# Fitting a nanobody to an S8 family serine peptidase

A loop methionine stands beside a hydrophobic patch of strands on this target, an S8 family serine peptidase from Enterobacteriaceae. The binder is a nanobody whose CDR loops cover that patch. All structures and effects on binding here are computational predictions, not measurements.

Target: MKIITLFMIFFLTSCTTHNEQKTYENTERVIVTYSEGSKSIILADASRAGLPVVYEMNNMNIVVLSIPEKNVEQVIKRLESLDGVLGVQKDRKEVSLQ

Starting binder: QVQLVESGGGLVQAGGSLRLSCAASGRTSSIYIMGWFRQAPGKERESVAAINIKTGKAHYADSVKGRFTISRDNSKNTVYLQMNSLKPEDTAVYYCAALVLGRYSGRPFSEYWGQGTQVTVSS

Numbering is sequential along each chain, with no antibody scheme. Each step mutates the reference, meaning the best binder so far.

## The middle of CDR3

Problem 1. Binder R103 forms a salt bridge with target D91 but lies near the like charge of target R29. Does binding rise after R103Y?

Solution. No, predicted binding stays about flat, and the reference stands. The variant's pose is uncertain. Losing an attraction and a repulsion together may even out.

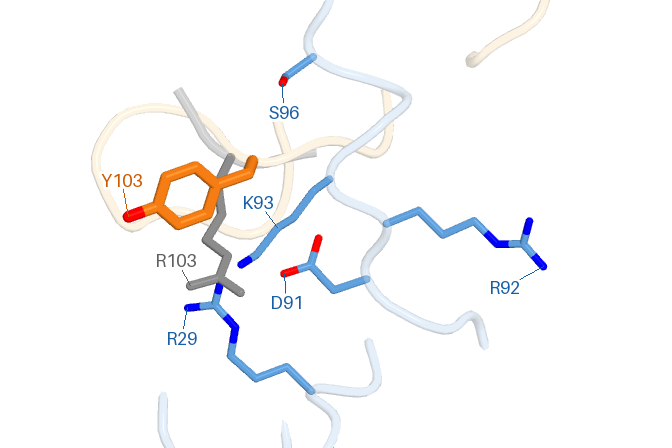
R103Y near target R29, D91 and R92, with the old side chain gray, the new one orange and target residues blue. Each close-up shows one of several predicted models, with close polar atoms joined by dashes; the text counts only contacts that most of the models share.

Problem 2. Binder Y104 has no steady target contact. Does Y104A improve complementarity?

Solution. No, modelled binding is essentially unchanged, so the mutation is dropped. The ring may contribute little, although this pose is also unreliable.

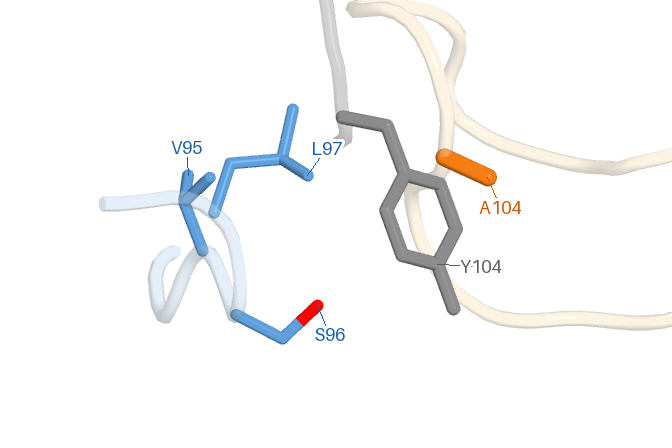
Y104A near target V95, S96 and L97.

## Around the loop methionine

Problem 3. Binder L99, in CDR3, rests against target M60 and I62. What happens to binding with L99K?

Solution. Predicted binding improves, and L99K joins the reference. The pose shifts, with K99 still against target M60, probably through its hydrocarbon stem. Binder Y32 trades its hydrogen bond to target T33 for the V88 backbone, and binder K57 gains bonds to the target's E80 and L82 backbone. The benefit may come from this reseating.

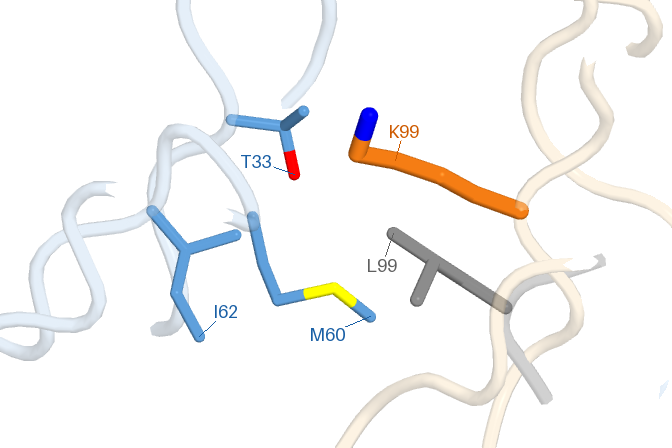
L99K beside target T33, M60 and I62.

Problem 4. Binder K99 and E111, both in CDR3, lean on target M60. How would you characterise K99N+E111Q?

Solution. Unfavourable: computed binding suffers, and the pair is discarded. Q111 keeps its contact, but N99 only grazes target T33, M60 and I62. The pose moves, breaking the bonds to the target's V88 and L82 backbone. Asparagine may be too short, though neither mutation is isolated.

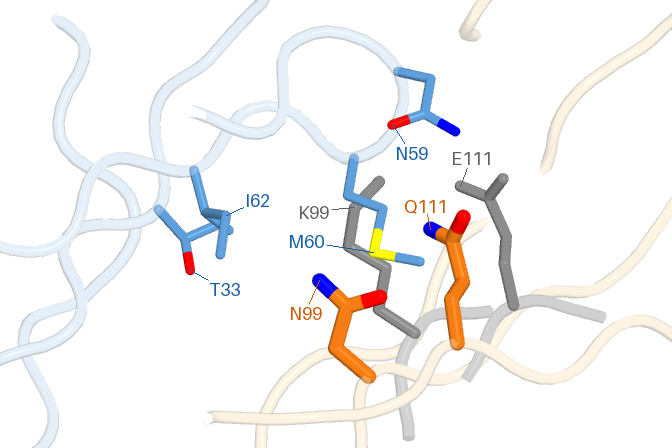
K99N+E111Q beside target T33, M60 and I62.

Problem 5. Binder K54, in CDR2, has no steady contact, while K99 meets target M60. Would K54E+K99L disrupt binding?

Solution. Yes, severe disruption is predicted, and the reference stays. No dependable pose emerges. Restoring leucine undoes step 3, and the charge reversal may add a cost that the contacts do not explain.

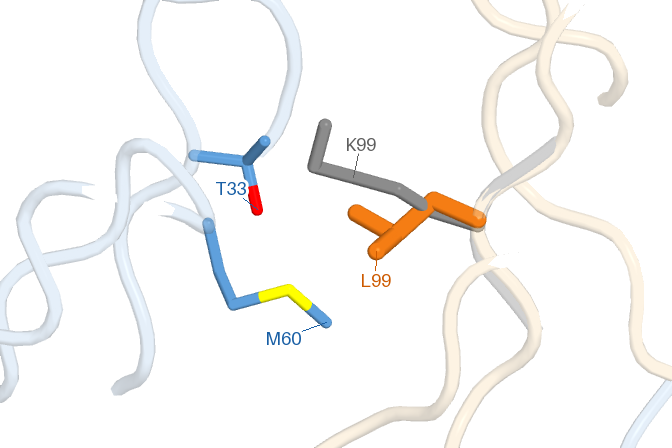
K99L overlaid on the reference pose, near target T33 and M60.

## The strand face and its margins

Problem 6. Binder I33, in CDR1, nestles against target T33 and L86. Weaker or stronger with I33Q?

Solution. Much weaker, by prediction, so I33 stays. The model cannot place the variant reliably. A polar amide probably suits this hydrophobic spot poorly.

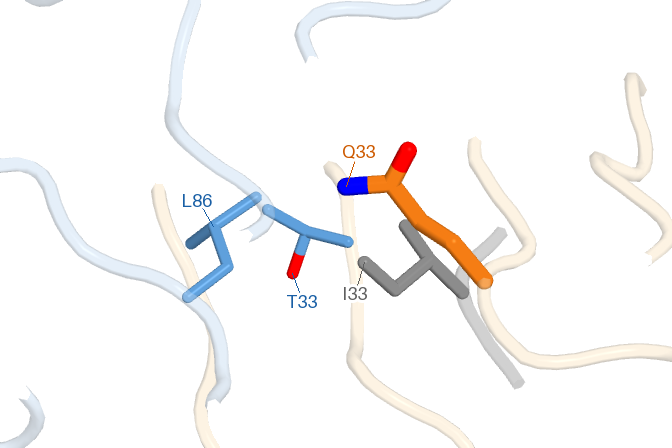
I33Q beside target T33 and L86.

Problem 7. Binder H59, in CDR2, hydrogen-bonds to target S35, and R107, in CDR3, brushes target Y55. Does binding rise after H59L+R107F?

Solution. No, it is expected to stay about flat, and neither is kept. L59 lies along target S35, G84, V85 and L86, while F107 still only brushes Y55. Broader packing may offset the lost hydrogen bonds to target S35 and L82.

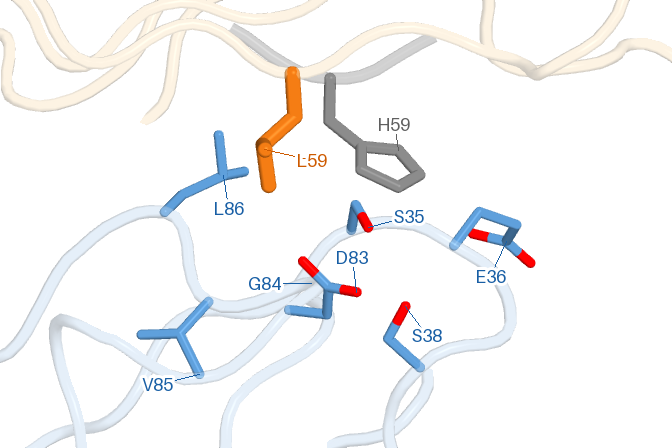
H59L beside target S35, G84, V85 and L86.

Problem 8. In CDR3, binder P108 and F109 cover target I31 and I62, and F109 also reaches M60. Does P108Y+F109K improve complementarity?

Solution. No, modelled binding worsens, and both are dropped. The pose is unresolved. A charge on this greasy patch, or a bulky replacement for rigid proline, could be responsible.

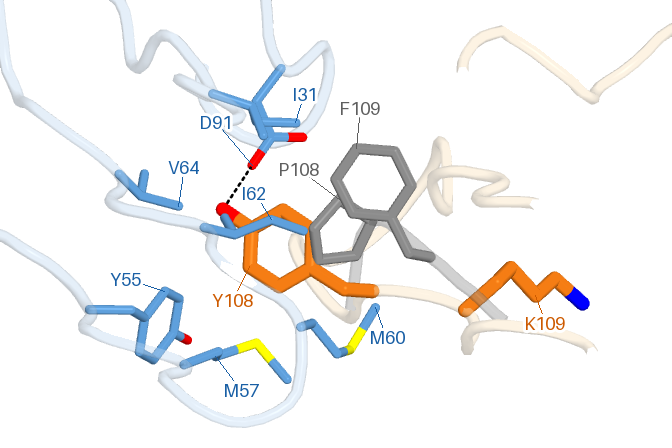
P108Y+F109K near target I31, M60 and I62.

Problem 9. Binder A50, in CDR2, grazes target L86, and E111 rests on target M60. What happens with A50I+E111D?

Solution. Predicted binding deteriorates sharply, so the reference stands. With no trustworthy pose, crowding by isoleucine and the shorter reach of aspartate are both possible causes.

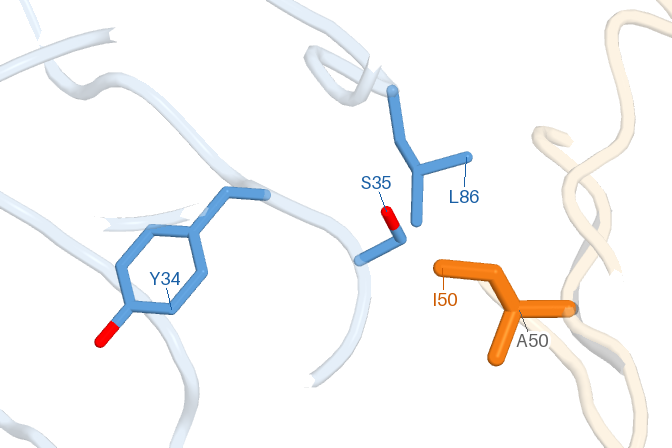
A50I overlaid on the reference pose, near target Y34, S35 and L86.

Problem 10. Binder K57, in CDR2, hydrogen-bonds to the backbone of target E80, L82 and V85. How would you characterise K57S?

Solution. Strongly unfavourable in the model, so K57 stays. No clear pose forms. Lysine's amine suits the carbonyls just past a helix end, which serine probably cannot reach.

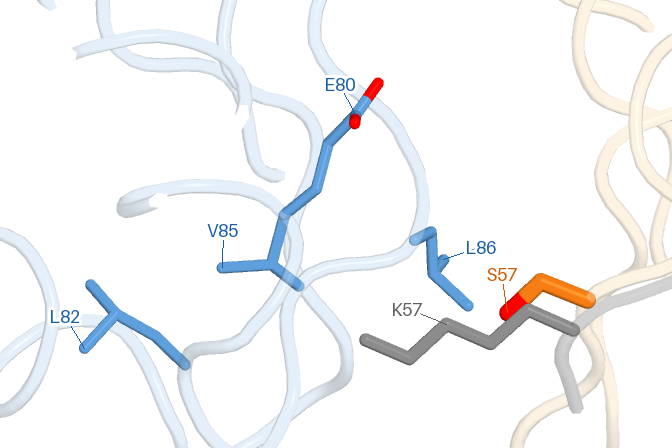
K57S near target E80, L82 and V85.

## CDR3 along the site's edges

Problem 11. Binder K99 contacts target M60, while S105 skims target R29, D91 and R92. Would K99N+S105G disrupt binding?

Solution. Yes, computed binding falls steeply, and both are rejected. The pose is undetermined. Asparagine again features in a loss, but glycine could also loosen the loop.

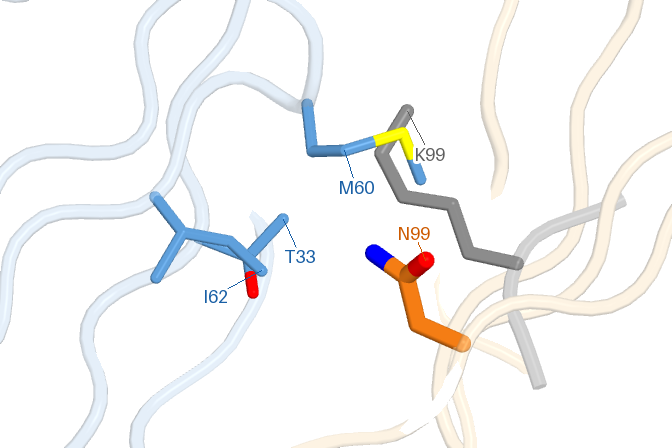
K99N near target T33, M60 and I62.

Problem 12. Binder Y104 grazes target R92, and P108 sits on target I31 and I62. Weaker or stronger with Y104E+P108L?

Solution. Neither, by prediction, and the reference is retained. In a shifted pose, E104 brushes target V95 and Q98, and L108 skims target Y55 and D91. New packing of binder K99 on target T33 may compensate for the lost proline contacts.

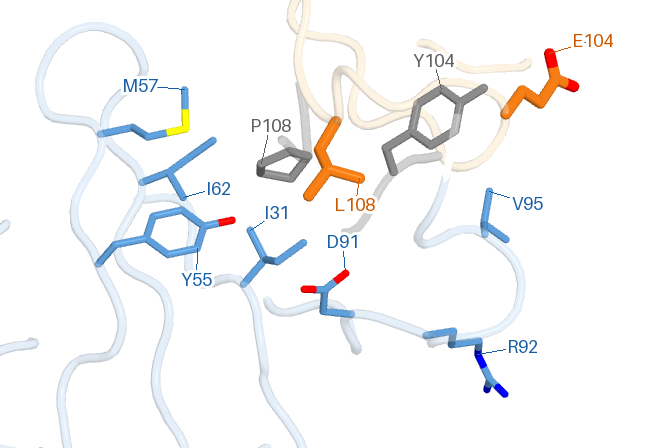
Y104E+P108L near target I31, Y55, D91 and V95.

## CDR1 at the strand edge

Problem 13. Binder Y32 lies on target G87 and Q89 and hydrogen-bonds to the V88 backbone; S105 skims target R29, D91 and R92. Does binding rise after Y32F+S105G?

Solution. No, predicted binding falls, so neither is kept. F32 retains only target Q89, and G105 has no steady partner. The missing hydroxyl is a plausible cause, though glycine may contribute.

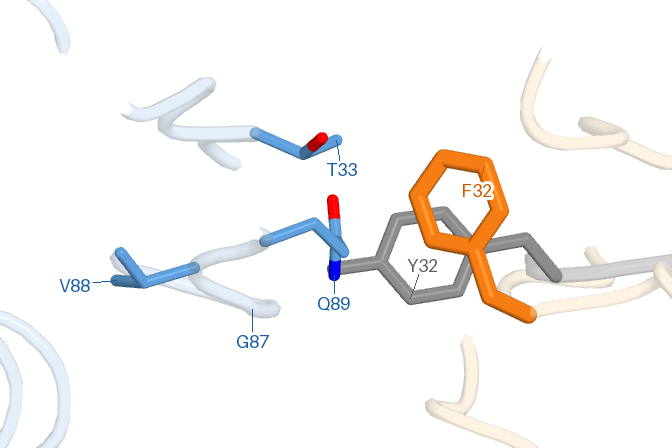
Y32F beside target G87, V88 and Q89.

Problem 14. Binder Y32 holds those same contacts, and G106, in CDR3, grazes target Y55 and D91. Does Y32L+G106D improve complementarity?

Solution. No, modelled binding worsens greatly, and the pair is discarded. There is no reliable pose. Leucine lacks both ring and hydroxyl, and aspartate may repel target D91.

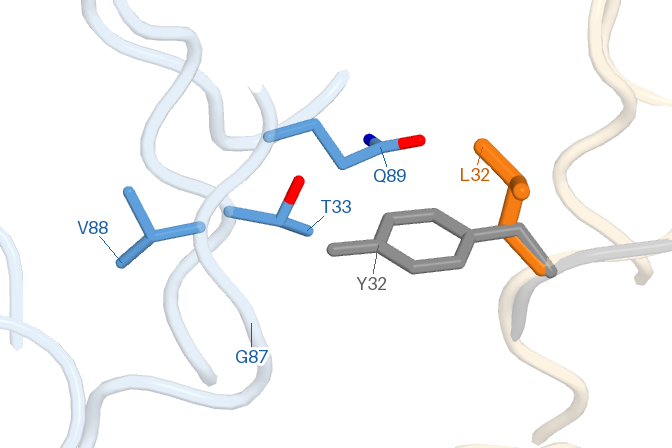
Y32L overlaid on the reference pose, near target G87, V88 and Q89.

Problem 15. Binder Y32 bonds to the target's V88 backbone, and Y104 brushes target R92. What happens with Y32W+Y104R?

Solution. Binding is expected to deteriorate, so the reference holds. W32 spreads over target I31, T33 and G87 through Q89 without the hydrogen bond, and R104 finds no steady contact. Extra surface may not replace the hydroxyl, or arginine may be unwelcome near target R92.

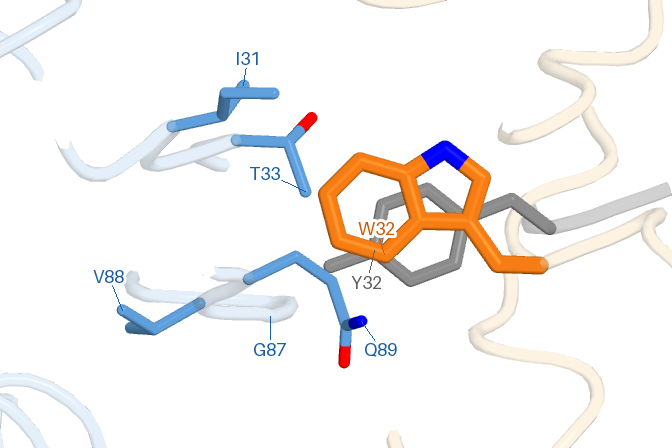
Y32W beside target I31, T33, V88 and Q89.

## CDR3 over the hydrophobic patch

Problem 16. Binder G102 has no steady contact, and R107 only grazes target Y55. How would you characterise G102A+R107P?

Solution. Favourable: predicted binding improves, and both join the reference. P107 settles on target M57 and M60, while A102 has no steady partner. The backbones of binder G106 and S47 gain hydrogen bonds to target R92 and E36, respectively. Either mutation could stiffen the loop usefully.

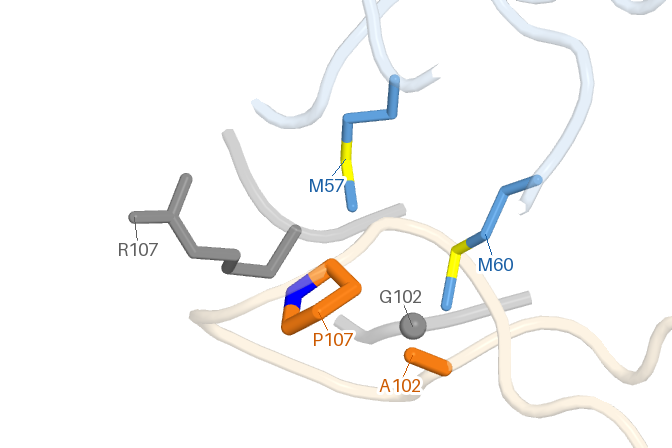
G102A+R107P with target M57 and M60.

Problem 17. Binder Y104 now bonds through its backbone to target R92, and F109 touches target I62. Would Y104E+F109V disrupt binding?

Solution. No, it greatly enhances predicted binding, and both are kept. E104 preserves the backbone bond, and V109 fits against target I31, M60 and I62. Binder P108 gains target M57, and binder Y32 switches its hydrogen bonding back to target T33. Compact valine may let the loop sit closer, and glutamate may suit nearby target R92, but their shares cannot be separated.

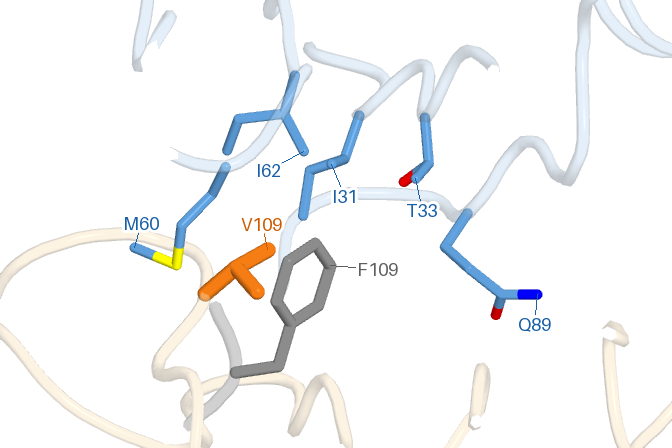
F109V beside target I31, M60 and I62.

## What the target wants

The best design carries L99K+G102A+Y104E+R107P+F109V. It is predicted to bind far better than the start, with a confidently modelled interface.

Final binder: QVQLVESGGGLVQAGGSLRLSCAASGRTSSIYIMGWFRQAPGKERESVAAINIKTGKAHYADSVKGRFTISRDNSKNTVYLQMNSLKPEDTAVYYCAAKVLARESGPPVSEYWGQGTQVTVSS

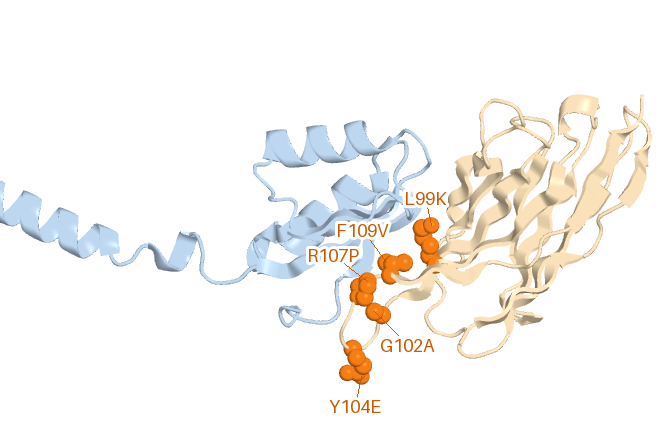
The final complex, target pale blue and binder pale orange, with changed side chains as orange spheres.

The predictions favor compact hydrophobic side chains, here binder P107, P108 and V109, over target I31, Y55, M57, M60, I62 and V64. Binder I33 supplies similar packing on target T33 and L86.

Around this core, they favor long or hydrogen-bonding side chains. Binder K57 reaches the target's E80 and V85 backbone, K99 packs on target M60 and bonds to its backbone, and Y32 bonds to target T33 while resting on Q89. Target R92 engages the CDR3 backbone at binder positions 104 and 106.

The clearest changes to avoid are a polar side chain like glutamine at binder 33 and a short one like serine at 57. Replacing Y32 or K99, putting lysine at 109 or placing aspartate at 106 also looks risky, though that evidence comes from paired mutations.